# Minibinder variants against a Vibrio transposase

The target is a Vibrio protein annotated as "Transposase and inactivated derivatives".

Target sequence: MGLDNVDVWFQDEARFGQQNTTTRLWAERGSRPRVVKQQQFEYAYLFGSVCPARGIGEAMVVPWVNKNIMVEHLKQLSAVTEKGRHAVVIMDGAGWHTNDIAEPFDNVSIIKLPPYSPELNPIEQVWSWLRQHSLANQSFADYENIVSKVCRAWNSFLECSARVRQMCSRRWIDLTS

Starting binder: QIDLNKPLSPEEFREYVRQQIQRLIDSGRIPKDAEKMYAPRTFTEEDKEYFRRNPWNIRGLPQ

A model of the two together, with the target as the first chain:
């Protein structure tokens, strides 16, 4: 019974956005480059989870983070969990990650990632892939551009379930003997 | 006993996760034998207003 009926998900949040790239340059008089200072920072947050055993992922892109947004993300995971199975979601111990956020869902439970072991969350490899393969060397024009590019990057990552398995799967993640 | 005050090996992490899942089973949070029941997800009025103002692309949710 136990582990055979459990889908293990690894969850994390990542922030993407405009960086203040303006740097004042020093120069001699008459040769001074013009510096353009960007007055706004735009960010979007990707709430993402991967289930390495199934080779799938779920995500949402949102403008800020809070407990209600996390409950909406858990709804995504609840909805894709087959009848007779339970989703166990491993997530960081951020302050709004309270144990009661999963209580509305009969088929979802939370396990907090132990401190000092962030490398054990395989979704960090997903973040690296997104930044290096889809978002590298890009500037973001505005908030809508951030959202669009991040959504495309995430969807590109998921186009191949074998990629999800290869990138996120490790021997120690498989809890079935 | 797994020491949570230092980095875990992959094997210790796997065992930690197994122990936590077993505790959830023992407490009844994860059903032992029964088909799962799920509660319908209900959005608060604050959630609904937030999504009305911020119609974000939510991957994986049916419309």
């Amino acid at each position: 019974m136990g582990l055979d009926n459990v889908d293990v998900w690894f969850q994390d949040e990542a922030r993407f956005g405009q960086q203040n790239t303006t740097t004042r340059l020093w120069a001699e008089r008459g040769s001074r480059p013009r510096v353009v200072k960007q007055q706004q920072f735009e960010y979007a947050y990707l709430f993402g989870s991967v289930c390495p055993a199934r080779g799938i992922g779920e995500a949402m892109v949102v403008p800020w983070v809070n407990k209600n947004i996390m409950v909406e993300h858990l709804k995504q995971l609840s909805a894709v969990t087959e009848k007779g199975r339970h989703a166990v979601v491993i997530m960081d111990g951020a302050g709004w990650h309270t144990n009661d956020i999963a209580e509305p869902f009969d088929n979802v439970s939370i396990i907090k990632l132990p401190p000092y072991s962030p490398e054990l969350n395989p979704i960090e490899q997903v973040w690296s892939w997104l930044r290096q393969h889809s978002l590298a060397n890009q500037s973001f024009a505005d908030y809508e551009n951030i959202v669009s590019k991040v959504c495309r990057a995430w969807n590109s990552f998921l186009e191949c379930s074998a990629r999800v398995r290869q990138m996120c799967s490790r021997r120690w993640i498989d809890l079935t003997s | 006993q797994i020491d949570l005050n230092k980095p875990l090996s992959p094997e210790e992490f796997r065992e930690y996760v197994r122990q936590q899942i077993q505790r959830l089973i023992d407490s009844g949070r994860i059903p032992k034998d029964a088909e799962k029941m799920y509660a319908p997800r209900t959005f608060t009025e604050e959630d609904k207003e937030y999504f009305r103002r911020n119609p974000w692309n939510i991957r994986g949710l049916p419309q």

All structures and binding changes below are computational predictions rather than observations.

## K36A/D47E

Binder loop residue K36 had no stable partner, and D47 in helix 2 only grazed target N68. Predicted affinity fell, so the starting design remained the incumbent. The variant could not be placed reliably, and the sparse original contacts did not explain the loss.

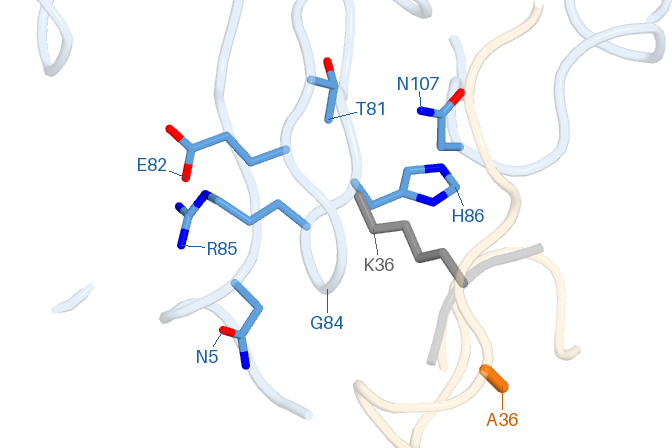
K36A near target N5, G84 and R85, with the old side chain gray, the new one orange and target residues blue. These views use one predicted model apiece and draw its polar contacts as dashes; the text follows the consensus of the predictions, so the two can differ.

## L61Q

L61, in the binder's C-terminal loop, made no lasting target contact. The change was predicted to be neutral and was not kept. Glutamine found no partner either, suggesting that this side chain contributed little.

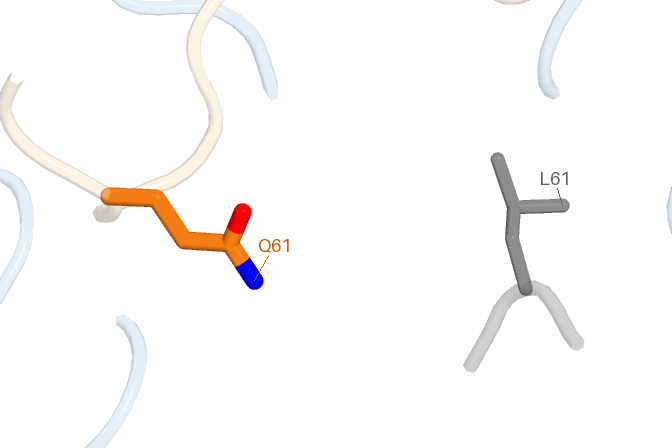
L61Q, with the old binder laid onto the new pose and no target residue close enough to draw.

## A34P/F43Y

In the binder's central loop, A34 had no regular partner, while F43 rested against target K75. This pair outperformed the start in silico and became the incumbent. P34 brushed target N5 and G84, and Y43 lay against target A79. Proline may have stiffened the loop usefully, but this comparison could not separate the two changes.

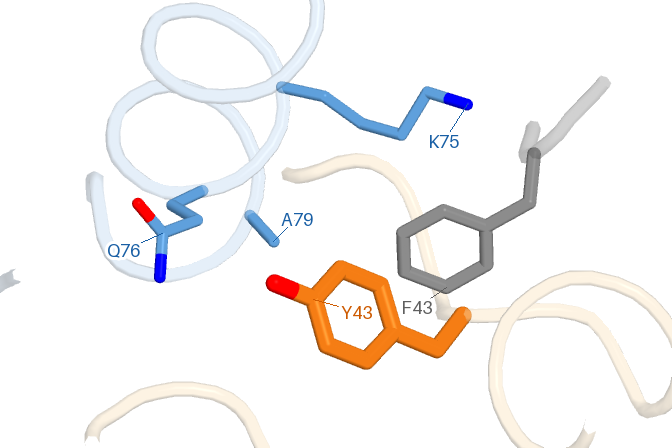
F43Y beside target K75, Q76 and A79, with the old binder laid onto the new pose.

## I30Y/D33I/P40L

In the same loop, I30 touched target H86, D33 had no steady partner, and P40 sat against target T81, E82 and K83. Predicted affinity fell sharply, and the incumbent stayed. No reliable pose emerged, so crowding at position 30 and lost rigidity at position 40 were only possibilities.

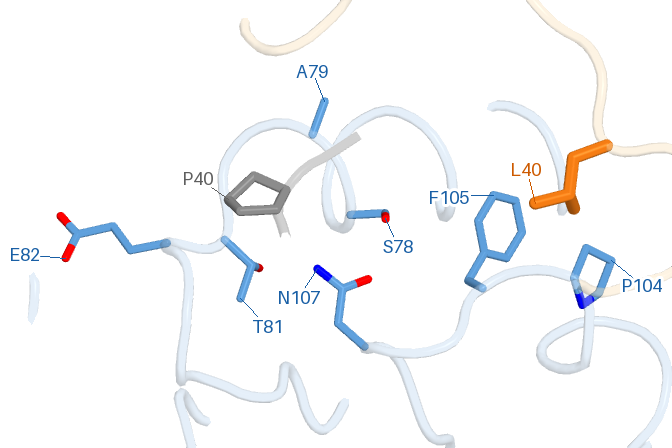
P40L near target T81, E82 and F105, with the variant laid onto the earlier design's pose.

## P10F/K32F/W56M

P10 in helix 1 contacted target L120 and W172, while loop residue K32 had no stable contact. W56, in the C-terminal loop, touched target V62, P63 and V147 and shared a backbone hydrogen bond with V61. The combination was predicted to be deleterious and was dropped.

F10 added target R171 and F32 reached target M1 and G2, but M56 contacted only target M60. Losing the broad indole surface may have outweighed the additions.

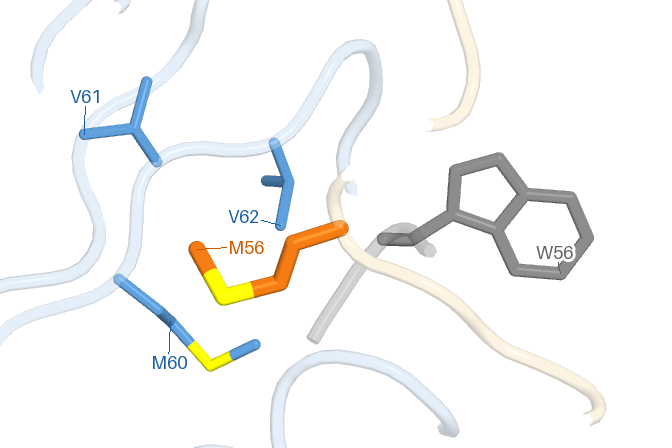
W56M beside target M60, V61 and V62, with the old binder laid onto the new pose.

## L4I

L4, in the binder's N-terminal loop, leaned on target P114. Predicted affinity was essentially unchanged, and leucine stayed. Isoleucine made the same contact, so either aliphatic shape apparently suited the proline ring.

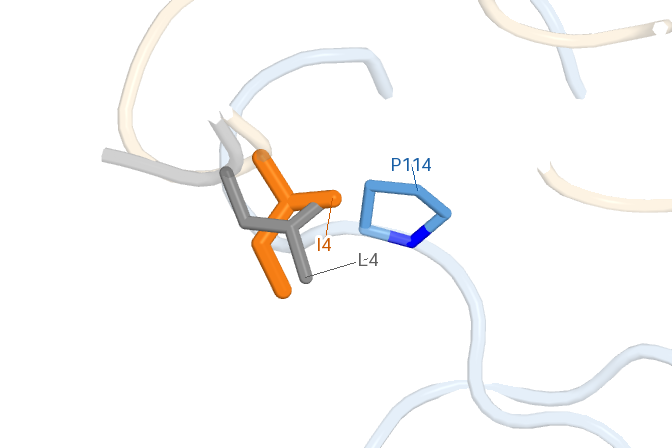
L4I next to target P114.

## I30F

Binder loop residue I30 lay against target H86. The variant underperformed in silico and was set aside. F30 kept H86 and reached target M1 and V6, but binder M37 lost target N5, and binder W56 lost its backbone bond to target V61. The larger ring may have shifted the binder, consistent with the earlier loss involving tyrosine here.

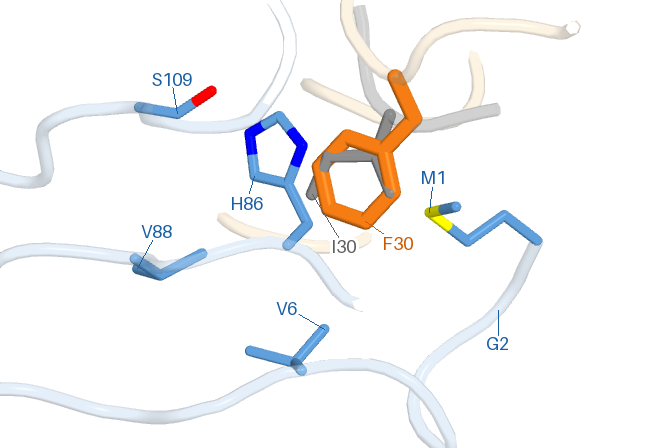
I30F among target M1, V6 and H86.

## R41I/F51Y/P55G

Binder loop residue R41 sat against target K75, bringing like charges together. F51 in helix 2 only skimmed target E72, as loop residue P55 did target V147. Predicted affinity rose substantially, and all three changes entered the incumbent.

I41 nestled among target K75, S78, A79 and F105, plausibly replacing repulsion with nonpolar packing. Y51 hydrogen-bonded to target E72, which a phenylalanine ring cannot do, and G55 lightly touched target V61, V62, P63 and Y143. The backbone of binder T42 also gained a bond to target K75. Any of the three changes could have contributed.

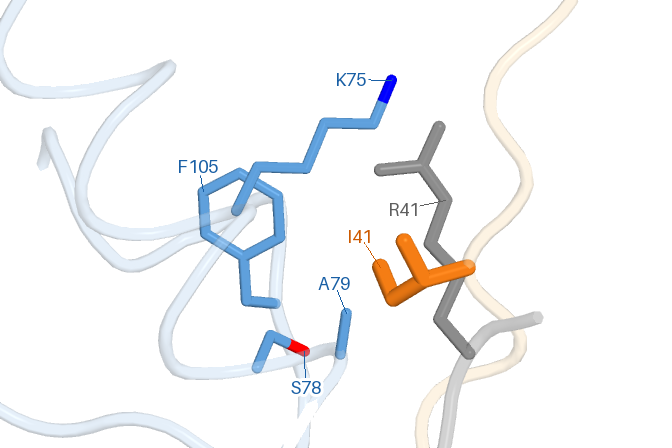
R41I among target K75, S78, A79 and F105.

## P34Q/D47P/N57Y

Binder P34 contacted target N5 and G84, and D47 now formed a salt bridge with target K75. Loop residue N57 touched target V61 and V147 and hydrogen-bonded to the V61 backbone. The set was predicted to be very harmful and was rejected.

Q34 hydrogen-bonded to target N5, and Y57 kept the main-chain bond to V61 but lost the side-chain one. P47 had no stable partner. Removing the salt bridge while putting proline into helix 2 was a plausible cause, though not an isolated one.

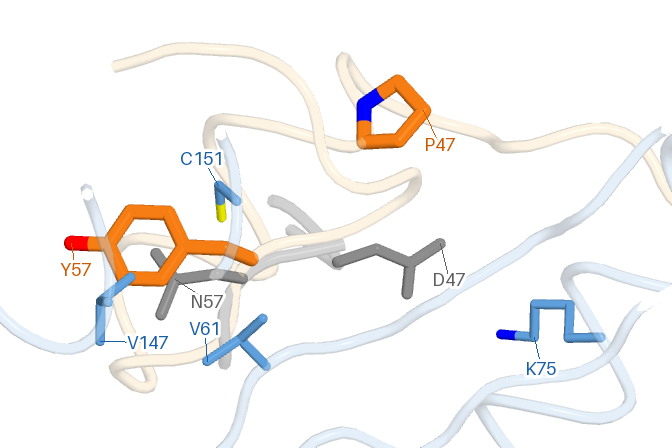
N57Y and D47P with target V61, K75, V147 and C151.

## T42Q

Binder loop residue T42 bonded to target K75 through its backbone. With glutamine, predicted affinity fell, so threonine stayed. The bond disappeared, as did the backbone bond between binder M37 and target G84. The β-branched threonine probably helped hold the loop in a shape that presented its main chain to the target.

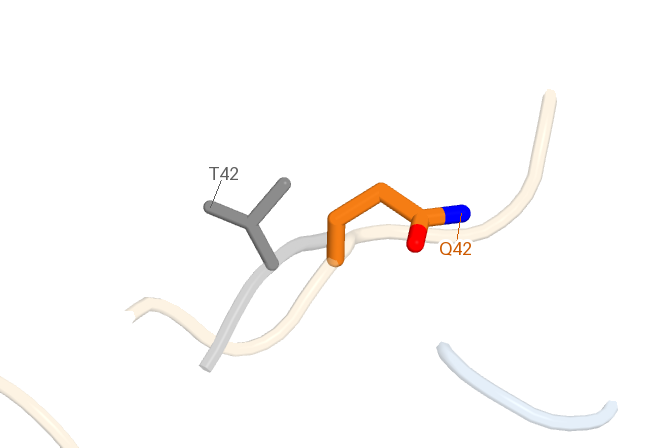
T42Q, with no target residue near enough to draw.

## F13M/R14A/W56F

In helix 1, F13 sat among target F10, I90, L113, P114, L120 and W172, while R14 touched W172 and bonded to the target D174 backbone. Binder W56 now contacted target M60, V62, N68, I69 and E72. The variant underperformed the incumbent in silico and was discarded.

M13 no longer reached target F10 or I90, A14 lost the hydrogen bond, and F56 traded target N68 and E72 for P63 and W64. The smaller side chains may have filled their sites less well.

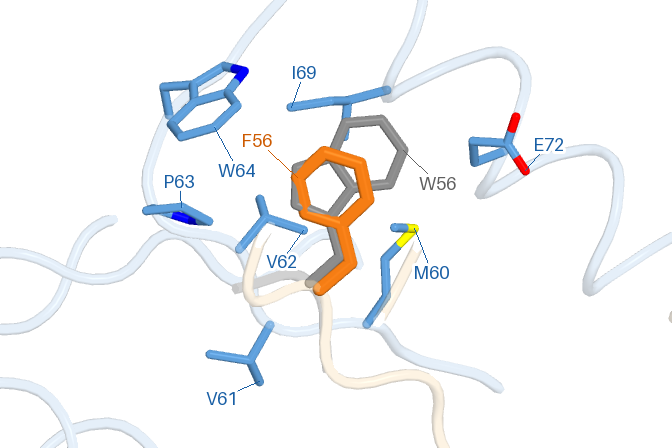
W56F near target M60, V62, P63, W64 and I69.

## R18N

R18 in helix 1 rested on target L3. Asparagine was predicted to be harmless but was not adopted. It only brushed target L3 and L175, suggesting that the long arginine's contact was dispensable.

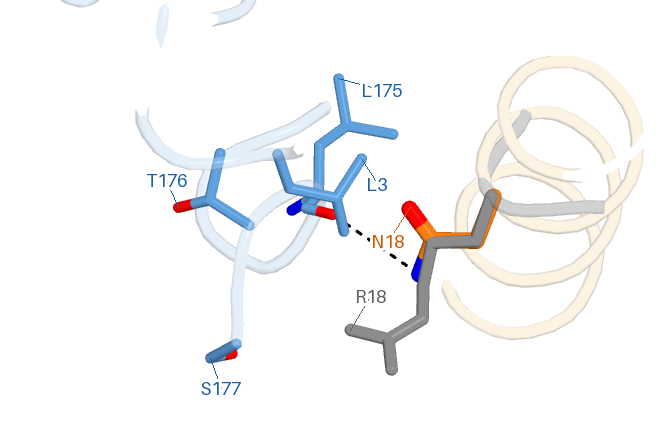
R18N near target L3 and L175.

## R14Q

Binder R14 lay against target W172 and hydrogen-bonded to the D174 backbone. Predicted affinity held steady, and the incumbent stood. Q14 still touched W172 and bonded to that residue's backbone instead, so a polar side chain apparently sufficed without the charge.

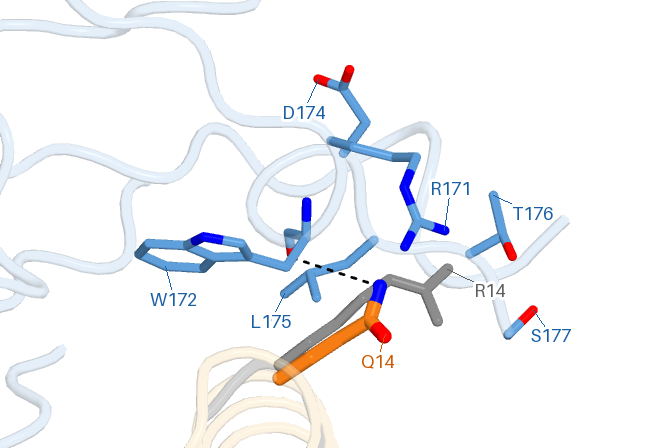
R14Q beside target W172 and D174.

## P7N/V17R/R29P

Binder loop residue P7 touched target Y116, and V17 in helix 1 contacted target I90 and L175. Loop residue R29 hydrogen-bonded to the backbone of target A102, F105 and V108. The trio was predicted to be strongly deleterious and was not kept.

There was no trustworthy pose to inspect. Arginine at 17 would put a charge on a hydrophobic patch, and proline at 29 could not donate arginine's hydrogen bonds, so either might have been costly.

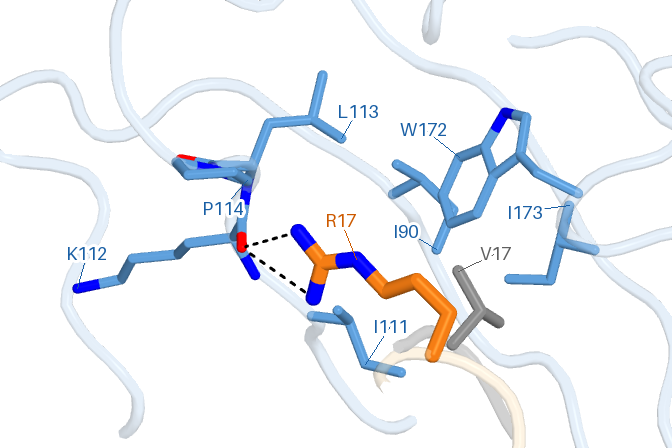
V17R near target I90, I111, L113 and W172.

## R18P/I41Q/Y43R

Binder R18 touched target L3, I41 lay among target K75, S78, A79 and F105, and Y43 leaned on K75. Predicted affinity fell steeply, leaving the incumbent in place.

P18 touched target L175, Q41 kept F105 and bonded to the target P104 backbone, and R43 formed a salt bridge with target E58. Contacts near the start of helix 1 also rearranged. Helix distortion by proline and reduced nonpolar packing at 41 may have outweighed the new polar bonds.

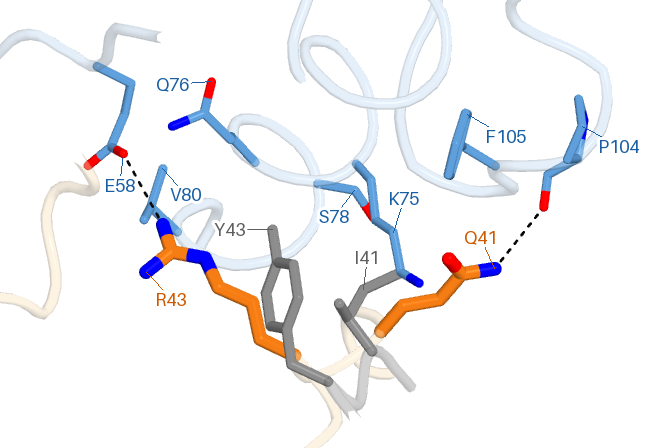
I41Q and Y43R with target E58, K75, P104 and F105.

## P34V

Binder P34 sat against target N5 and G84. On its own, valine was predicted to be harmful, so proline stayed. V34 retained only G84, and binder T42 lost its bond to target K75. This supported the idea that proline's constrained backbone organized the central loop.

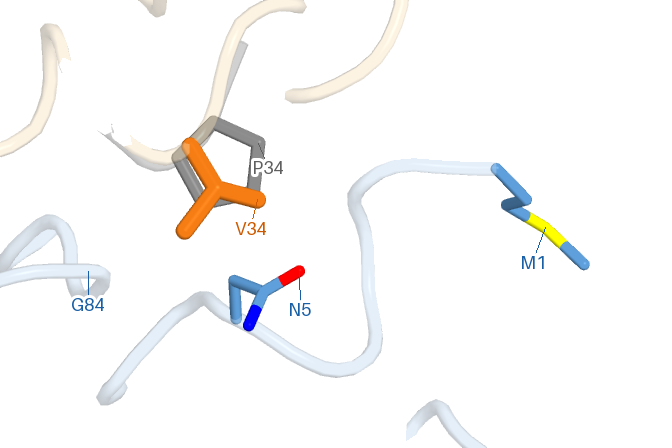
P34V near target M1, N5 and G84.

## N57W

Binder N57 touched target V61 and V147, bonding to the V61 backbone through both side chain and main chain. Tryptophan was predicted to be beneficial and joined the incumbent. W57 preserved the main-chain bond and spread across target A59, M60, V61, V147, C151 and N155. Covering this largely nonpolar surface probably more than repaid the lost side-chain bond.

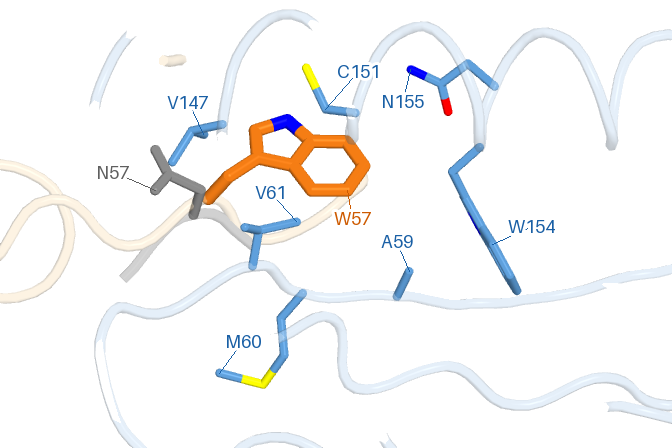
N57W among target A59, V61, V147, C151 and N155.

## V17N/P34T

Binder V17 contacted target I90 and L175, and P34 contacted target N5 and G84. The pair underperformed in silico and was dropped. N17 kept only I90, T34 kept only N5, and binder F13 also lost target I90. Polarity likely suited the patch at 17 poorly, although removing P34 might alone have explained the result.

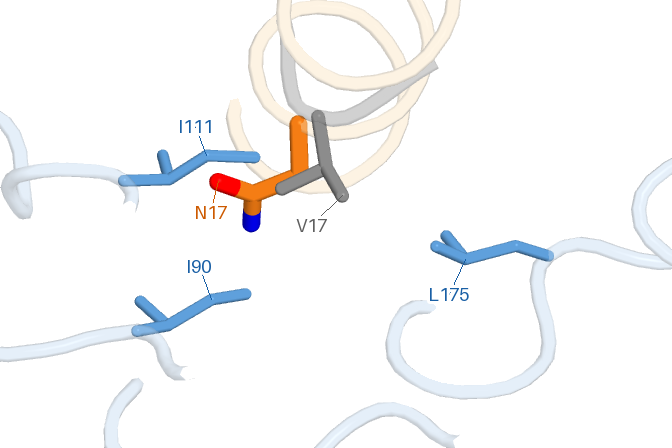
V17N beside target I90, I111 and L175.

## R18F/R29E/R59W

Binder R18 touched target L175, while R29 bonded to target S109 and the backbone of A102, F105 and V108. In the C-terminal loop, R59 formed a salt bridge with target E58, hydrogen-bonded to G57, A59 and N155, and touched L158. Predicted affinity fell, and the incumbent was retained.

F18 still touched L175, but E29 kept only the S109 bond. W59 held its backbone bond to A59 and lay against target E58, A59, W154, N155 and L158, giving up arginine's polar interactions. Losing the guanidinium donors at 29 and 59 was a likely cause, though their shares were unresolved.

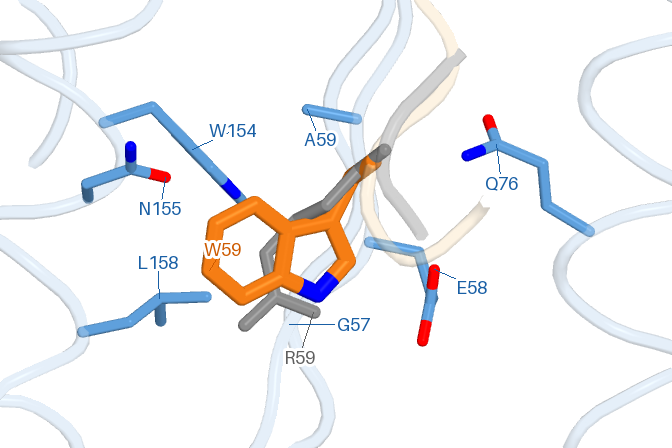
R59W among target G57, E58, A59, N155 and L158.

## A34P/R41I/F43Y/F51Y/P55G/N57W

The best design overall carried these six changes and far outperformed the start in silico, with a confidently predicted interface.

Final binder: QIDLNKPLSPEEFREYVRQQIQRLIDSGRIPKDPEKMYAPITYTEEDKEYYRRNGWWIRGLPQ

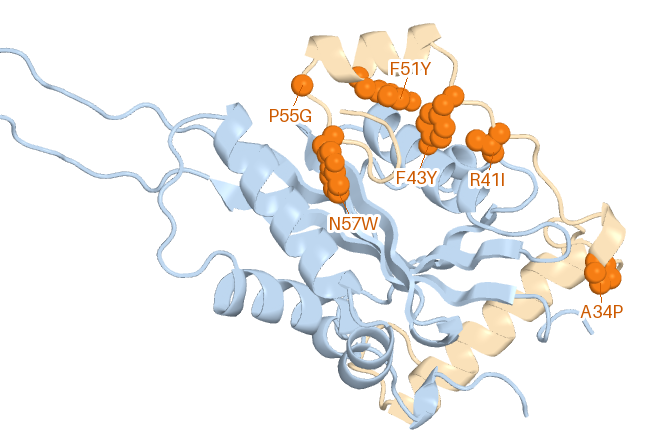
The final complex, with the target pale blue, the binder pale orange and side chains that differ from the start as orange spheres.

## What the predictions favor

Along binder helix 1, the predictions favored a nonpolar face, with aromatic F13 among target F10, I90, L113 and W172, and aliphatic V17 against target I90 and L175. Binder positions 4, 14 and 18 tolerated isoleucine, glutamine and asparagine, respectively.

In the central loop and helix 2, they favored R29 as a donor to the target backbone, a compact I30, and P34 and T42, probably for loop shape. Around target K75, the preferred arrangement was hydrophobic I41 and acidic D47, with Y51 bonding to target E72. The C-terminal loop did best with tryptophans at 56 and 57 along the target strand around M60 and V61, and with R59 paired to target E58.

Single changes supported the preferences at 30, 34, 42 and 57, whereas the others rested on combined changes and modelled contacts. With that caveat, the predictions argued against proline at helical positions 18 and 47, polar residues at 17, positive charge at 41, aromatic bulk at 30, and trading arginine's hydrogen bonds at 59 for extra packing.